Scientist: The site on this 3-dehydroquinate dehydratase from Roseiflexus castenholzii mixes aromatic rings with acidic and basic side chains. How does a minibinder of 87 residues suit a surface that is both greasy and charged?

The target sequence is MKILVIHGPNLNMLGRREPEVYGSVTLDEINAILQERAAAVGVTLLTVQSNHEGALIDFLQAEGWDADGIIINPGALTHYGLALRDALAMLKAPIIEVHLSNVYRREPFRHTSVIAPVATGQIAGLGWRGYLLAIEWLLGTRGQGPGTRDQALGTRD

The starting binder is PSAEERFRMNMREARKLIDRAIELLRAGKSSEDPEVVRTLQAIFEILFAISDDGMYSPRMDEYVSMLIEGYRNGDVAKIVEALKGLR

Structure prediction before any mutation:
């Protein structure tokens, strides 16, 4: 089983910036926790962070076709990352969109996600533990076989 | 630097990029033109940083929402209107 974890712009600054909003846990600590969980159950976990939409797209094209699950926190690209959305839409793996903060309690422009229509599900406002919840959900699909994304979670192209 | 100092620095940089984006769009480039896209994405990064510092006004909320909607729909007139309001 191969899971991708994709971190969008500025997430490399976690723990240094707005700890009241995003917490004090760094991105490296989040990735280490996720890698430890994946290793404990024999799952290959690949992570990427970039401030550049094209680099995230390149990673998805290189690693996404044979992935069994995708966890993405698109950062600000959540709201305007149309090319990222299109790259995700080409993949068949389940896609869990994660946000550290509850974006619906913030400014109105944060209330719309261009990623949400191509995501299997969304976890928001639960801090870094949202990544663990996404992994646990994906692990729960291991016994269900191919096509779980479309069958278990409704009508998603 | 304080949130107020970051706001002033961020707005100075954003205004330069806003002027560039308006120039490109008024010269007839589409919202999908690579230079327009790069310029708008740089503007978004700055505007989201200002939001994260808690420095948004209600007027900025309106214009940023308009800018994002214009960008998502390829609506050049709305993009330009929003950029002028943010400048």
């Amino acid at each position: 089983m191969k899971i991708l974890v994709i971190h969008g712009p500025n997430l490399n600054m976690l723990g240094r910036r707005e700890p009241e909003v995003y917490g004090s846990v760094t991105l490296d600590e989040i990735n280490a926790i996720l890698q430890e969980r994946a290793a404990a159950v024999g799952v290959t976990l690949l992570t990427v962070q970039s401030n550049h939409e094209g680099a995230l797209i390149d990673f998805l094209q290189a690693e996404g076709w044979d992935a069994d699950g995708i966890i993405i926190n698109p950062g600000a690209l959540t709201h305007y990352g149309l090319a990222l959305r299109d790259a995700l839409a080409m993949l068949k793996a389940p896609i869990i969109e994660v946000h550290l903060s509850n974006v619906y309690r913030r400014e109105p422009f944060r209330h719309t996600s261009v990623i949400a229509p191509v995501a299997t599900g969304q976890i928001a406002g639960l801090g870094w533990r949202g990544y663990l919840l996404a992994i646990e959900w994906l692990l729960g699909t291991r016994g269900q076989g191919p096509g779980t994304r479309d069958q278990a979670l409704g009508t998603r192209d | 630097p304080s949130a107020e100092e970051r706001f002033r620095m961020n707005m100075r940089e954003a205004r330069k990029l806003i002027d560039r984006a308006i120039e490109l769009l008024r010269a007839g480039k589409s919202s999908e033109d690579p230079e327009v896209v790069r310029t708008l994405q740089a503007i978004f990064e700055i505007l989201f940083a200002i939001s994260d510092d808690g420095m948004y006004s209600p007027r900025m909320d309106e214009y940023v929402s308009m800018l994002i909607e214009g960008y998502r729909n390829g609506d050049v007139a709305k993009i330009v209107e929003a950029l002028k309001g943010l400048r």

Colleague: We can compare single swaps, each against the baseline, meaning the best design so far. All the structures and shifts in binding here come from computation, not from measurement.

Scientist: The first round changes binder Gln41, in helix 2, to Glu. What happens?

Colleague: It ranks about the same, so the baseline stays. Gln41 hydrogen-bonds to target Glu53 and rests against target Tyr80. Glu keeps the ring contact but puts a negative charge near Glu53. That should be unfavorable, yet with small shifts elsewhere there is no net cost.

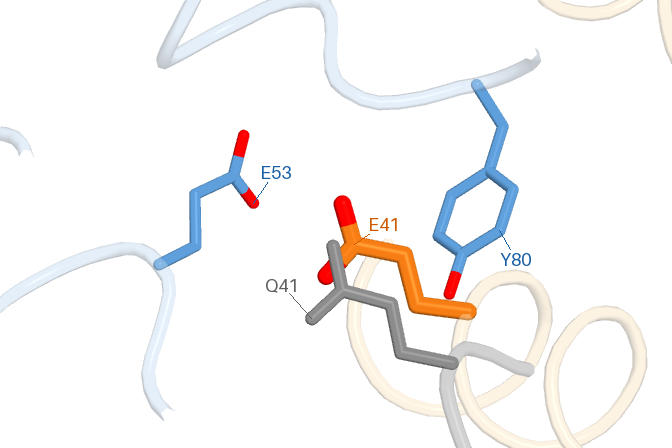
Gln41 to Glu beside target Glu53 and Tyr80, with the old side chain gray, the new one orange and target residues blue. Each close-up shows one of several predicted models, with close polar atoms joined by dashes; some don't hold up in repeat predictions, and the text doesn't count them.

Scientist: What about binder Asp53 to Thr, further along that helix?

Colleague: Predicted binding is essentially unchanged. Asp53 sits near the like charge of target Glu18, which Thr only grazes. Removing that apparent repulsion brings no clear benefit, so Asp stays.

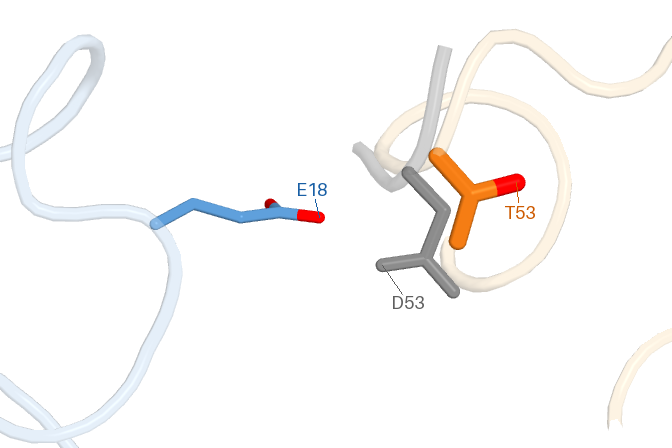
Asp53 to Thr, with target Glu18.

Scientist: And binder Ser51 to Lys, also in helix 2?

Colleague: That ranks level with the baseline and isn't kept. Ser51 hydrogen-bonds to target Glu107 and Arg110. Lys forms a salt bridge to Glu107 instead and still touches target Phe109, but binder Asp52 loses its bridge to target Arg106, among other shifts. The gains and losses may cancel.

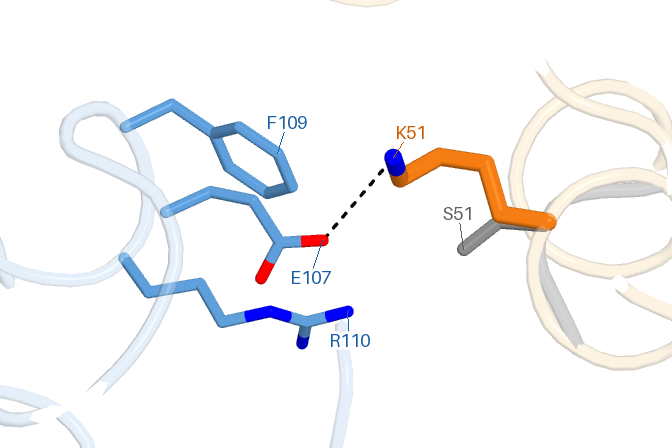
Ser51 to Lys near target Glu107, Phe109 and Arg110, with the old binder laid onto the new pose.

Scientist: Suppose the swap is Ser51 to Thr?

Colleague: Again the ranking hardly moves, and Ser remains. Thr also carries a hydroxyl, and it keeps the hydrogen bond to target Arg110 and the contact with Phe109. The bond to Glu107 goes, which suggests that it is dispensable.

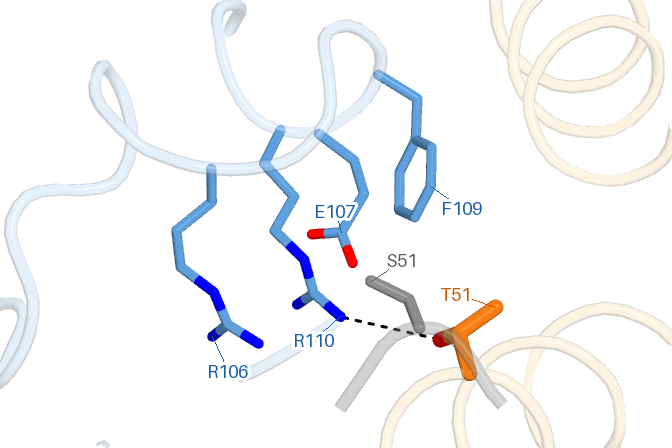
Ser51 to Thr among target Arg106, Glu107, Phe109 and Arg110.

Scientist: How does binder Phe44 to Asn fare?

Colleague: It is a far poorer predicted binder and is set aside. From helix 2, Phe44 lies against target Tyr80, whereas the Asn variant has no reliably modelled position. A small polar amide probably cannot replace the broad nonpolar contact between those rings.

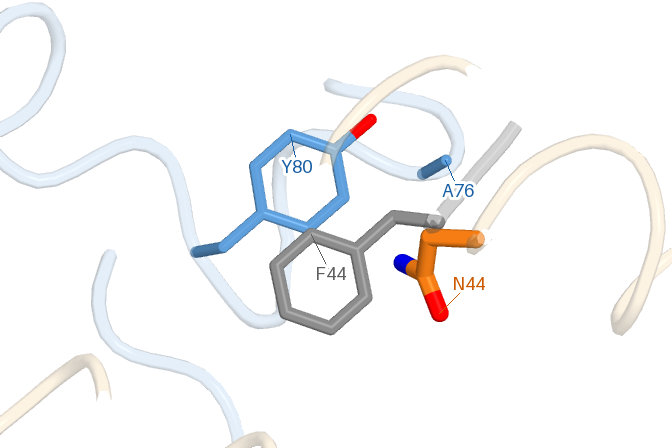
Phe44 to Asn, with target Ala76 and Tyr80.

Scientist: What does binder Asp52 to Lys do?

Colleague: It underperforms in silico. Asp52, in helix 2, forms salt bridges with target Arg17, Arg106 and Arg110 and a hydrogen bond with Tyr22, though it also lies near the acidic Glu18. The Lys complex is too uncertain to read contacts from, but a positive charge would plausibly be repelled by those arginines.

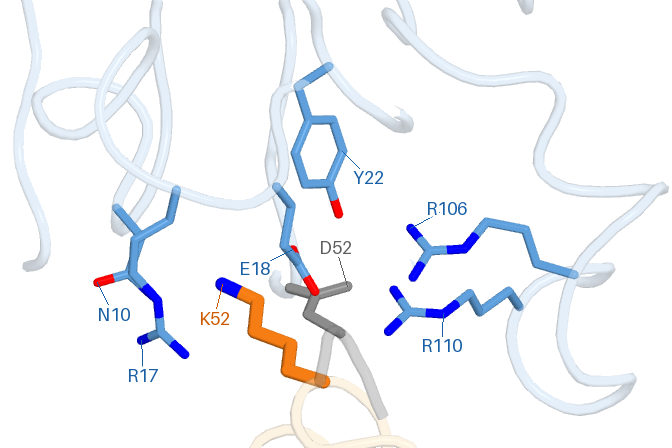
Asp52 to Lys, with target residues including Arg17, Tyr22, Arg106 and Arg110.

Scientist: And Asp52 to Arg?

Colleague: This too ranks worse, so Asp stays. No dependable pose emerges. Arg offers more hydrogen-bond donors than Lys, but the target's arginines need acceptors, so the likely trouble is again the loss of the carboxylate and the reversal of charge.

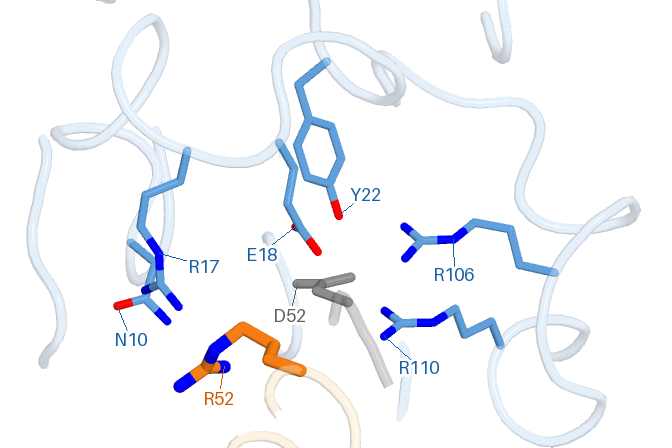
Asp52 to Arg, with target residues including Arg17, Glu18, Arg106 and Arg110.

Scientist: In the binder's loop, what comes of Tyr56 to Met?

Colleague: The variant is expected to be a stronger binder and becomes the baseline. Tyr56 leans on target Phe109, while Met only brushes it, so the contacts don't explain the gain. A flexible side chain may be easier for the loop to accommodate, but that is conjecture.

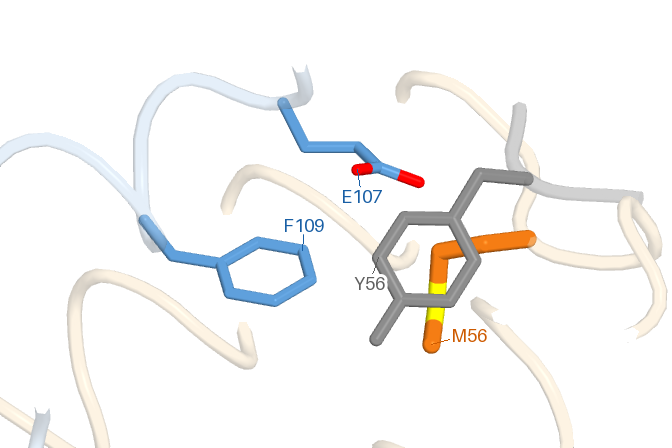
Tyr56 to Met beside target Glu107 and Phe109.

Scientist: With Met56 in place, how about binder Asp52 to Ile?

Colleague: The modelled interface deteriorates sharply, and the swap is dropped. In this baseline Asp52 pairs with target Arg106 and Arg110 and hydrogen-bonds to Tyr22. The Ile variant can't be placed with confidence. A branched hydrocarbon can supply none of those interactions, and it might also keep water from the charged groups.

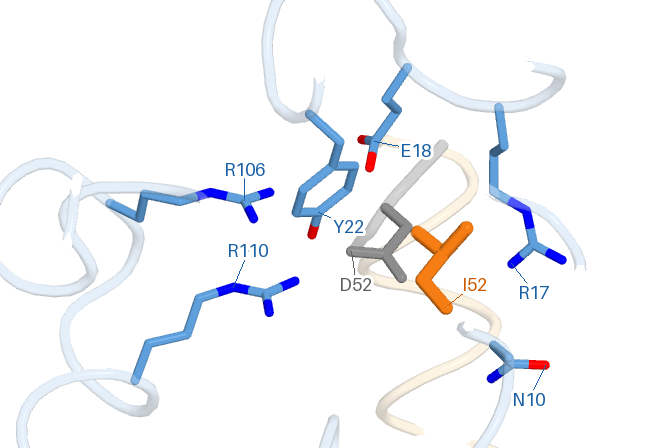
Asp52 to Ile, with target residues including Tyr22, Arg106 and Arg110.

Scientist: Where does binder Ser51 to Arg land?

Colleague: It ranks worse, leaving Ser in place. Arg trades the serine's hydrogen bonds for a salt bridge to target Glu107, but brings its charge close to target Arg110. Despite new contacts elsewhere, Arg110 loses both binder Asp52 and binder Phe48 as partners. Since Lys is tolerated on the earlier baseline, disturbing Arg110 seems a likelier cause than positive charge alone.

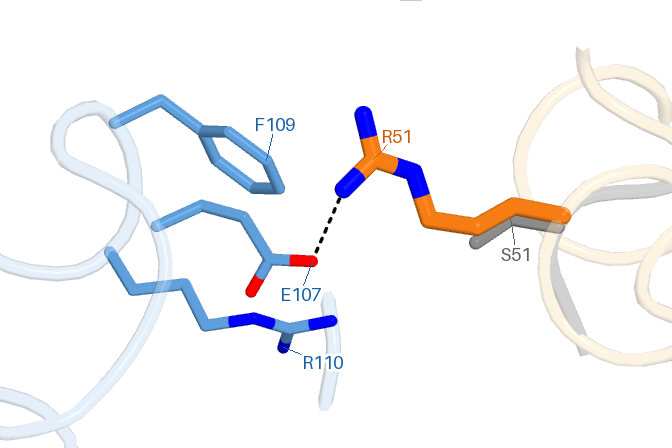
Ser51 to Arg near target Glu107, Phe109 and Arg110, with the old binder superimposed on the new pose.

Scientist: Over in helix 3, what about binder Arg72 to Thr?

Colleague: It performs much like the baseline in silico and isn't carried forward. Arg72 touches target Val114, and Thr touches target Leu82 instead, so one nonpolar contact may stand in for another.

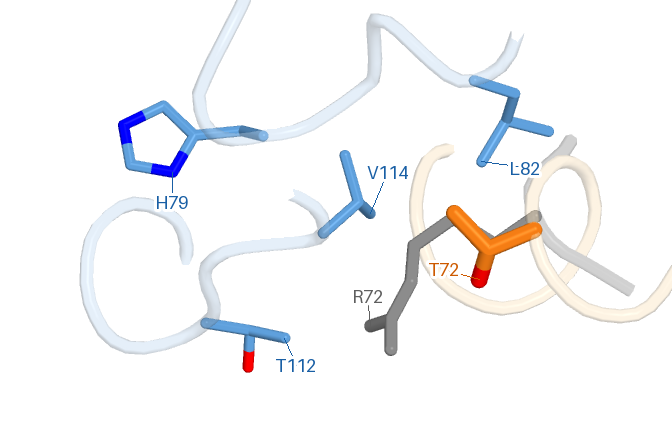
Arg72 to Thr among target His79, Leu82, Thr112 and Val114.

Scientist: And Arg72 to Lys?

Colleague: That one is expected to be a weaker binder, so Arg stays. Lys preserves the charge and the contact with target Val114. Elsewhere, binder Asp61 leaves target Glu107 and binder Ser51 meets target Phe109. These small shifts offer no clear explanation.

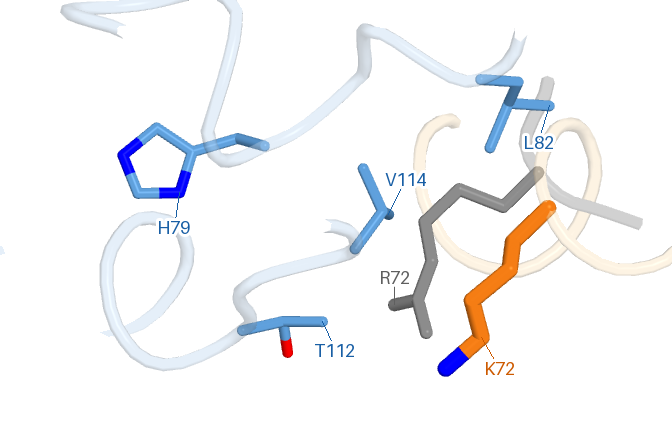
Arg72 to Lys among target His79, Leu82, Thr112 and Val114.

Scientist: What happens with binder Asp52 to Gly?

Colleague: It is a poorer predicted binder, and the baseline holds. Gly only skims target Glu18, and the links to target Tyr22, Arg106 and Arg110 vanish. Because Gly adds neither bulk nor opposing charge, this suggests that the carboxylate itself is valuable, although Gly may also loosen the helix.

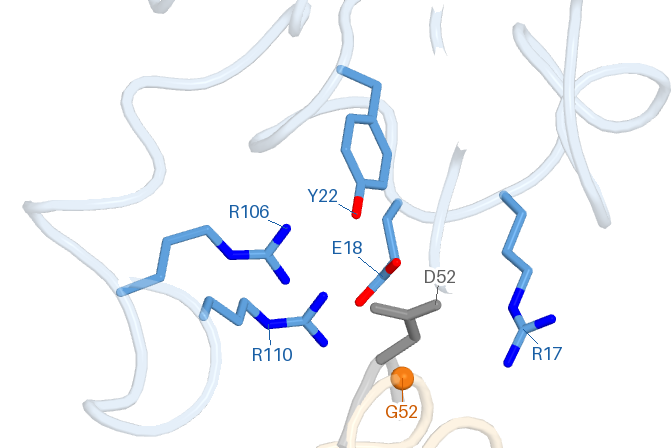
Asp52 to Gly, with target Arg17, Glu18, Tyr22, Arg106 and Arg110.

Scientist: How does a round with binder Gln41 to Ile turn out?

Colleague: The modelled interface is about as good as before, and Gln is retained. Ile stays against target Tyr80 but gives up the hydrogen bond to target Glu53. As with the Glu swap, that bond appears to count for little.

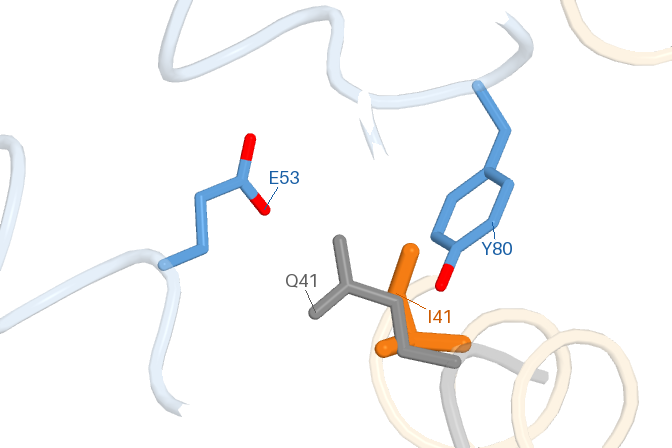
Gln41 to Ile beside target Glu53 and Tyr80.

Scientist: And binder Phe48 to Gln, in helix 2?

Colleague: The variant underperforms in silico and is discarded. The Phe48 ring nestles among target Ala76, His79, Tyr80, Phe109 and Arg110, and of these Gln reaches only Ala76. A slimmer, polar side chain presumably leaves this largely aromatic patch poorly covered.

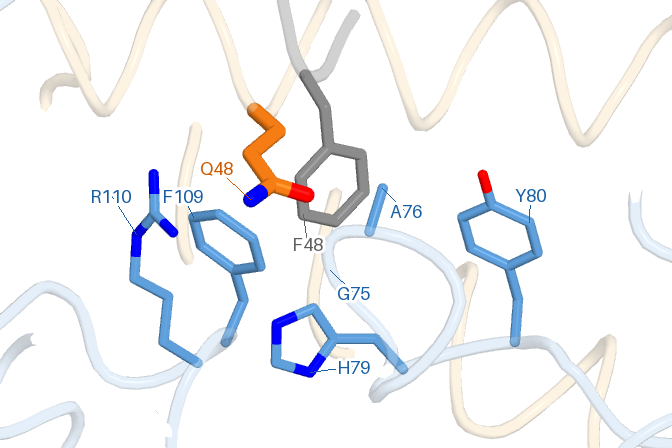
Phe48 to Gln, with target residues including Ala76, His79, Tyr80, Phe109 and Arg110.

Scientist: What of binder Asp61 to Ile, in helix 3?

Colleague: It ranks far better and becomes the baseline. Asp61 lies against target Glu107 and Phe109. Ile keeps those contacts and adds target Pro108, while binder Met56 settles onto Phe109. A hydrocarbon probably suits the proline and phenyl rings better than a carboxylate, which is costly to strip of water and has an acidic neighbor here.

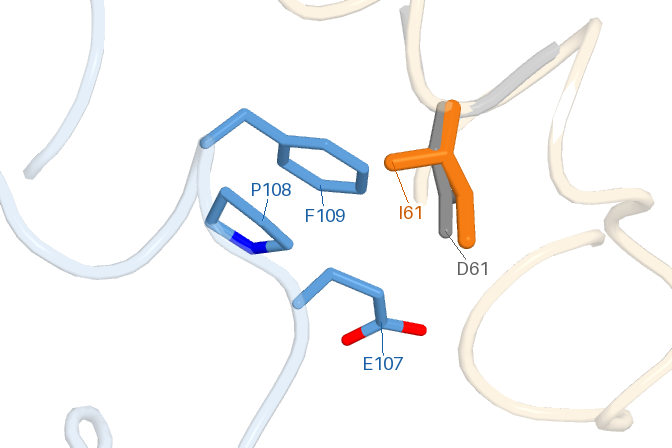
Asp61 to Ile beside target Glu107, Pro108 and Phe109.

Scientist: On the binder carrying Met56 and Ile61, what does Gln41 to His give?

Colleague: It outperforms the baseline in silico and is kept. His holds on to target Tyr80 and loses the hydrogen bond to target Glu53. Ile shows that same pattern without a gain, so the contacts alone don't account for it. The imidazole ring may fit the tyrosine better, though the two swaps are made on different baselines.

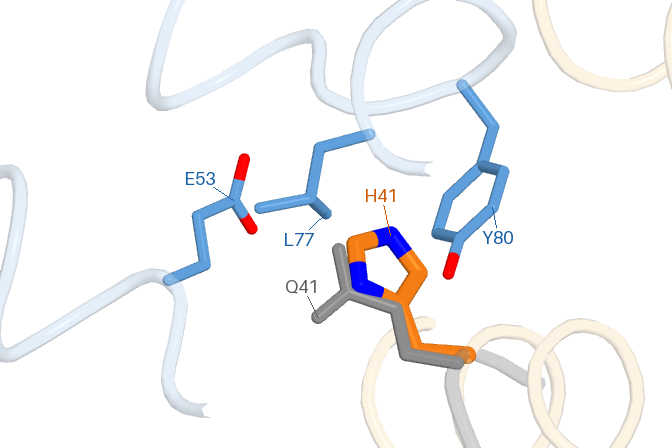
Gln41 to His, with target Glu53, Leu77 and Tyr80.

Scientist: Which design comes out best overall?

Colleague: The one combining Tyr56 to Met, Asp61 to Ile and Gln41 to His. It is a far better predicted binder than the start, and its interface is modelled with confidence.

Its sequence is PSAEERFRMNMREARKLIDRAIELLRAGKSSEDPEVVRTLHAIFEILFAISDDGMMSPRMIEYVSMLIEGYRNGDVAKIVEALKGLR

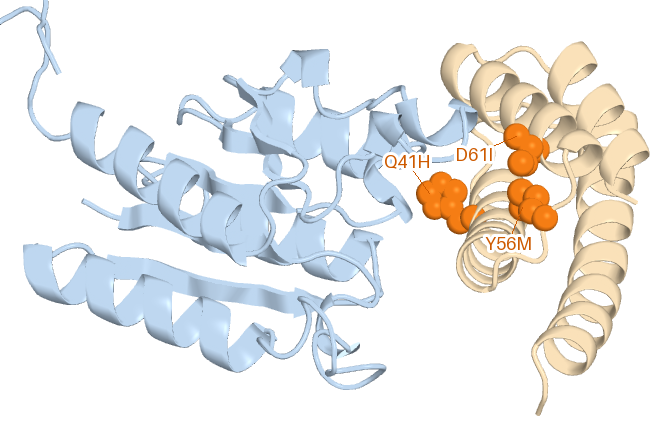
The whole final complex, with the target pale blue, the binder pale orange and the side chains that differ from the start as orange spheres.

Scientist: So what does this target want from a binder?

Colleague: The predictions favor aromatic and nonpolar cover for target Tyr80 and Phe109. Binder His41, Phe44 and Tyr71 meet the tyrosine, binder Met56, Ile61, Val64 and Ile68 meet the phenylalanine, and binder Phe48 spans both. Ile at 61, which also reaches target Pro108, brings the largest gain. No swap probes binder positions 64, 68 or 71, so their roles rest on modelled contacts alone.

Next to that patch, the predictions favor Asp at binder position 52, facing target Arg106 and Arg110, and a small hydroxyl side chain serves well at 51. Binder Arg72 ends up hydrogen-bonded to the backbone of target His79 and Thr112, although Thr does about as well there on an earlier baseline. The things to avoid in the binder are polar amides in place of Phe44 or Phe48, basic residues, Ile or Gly at 52, Arg at 51 and Lys at 72.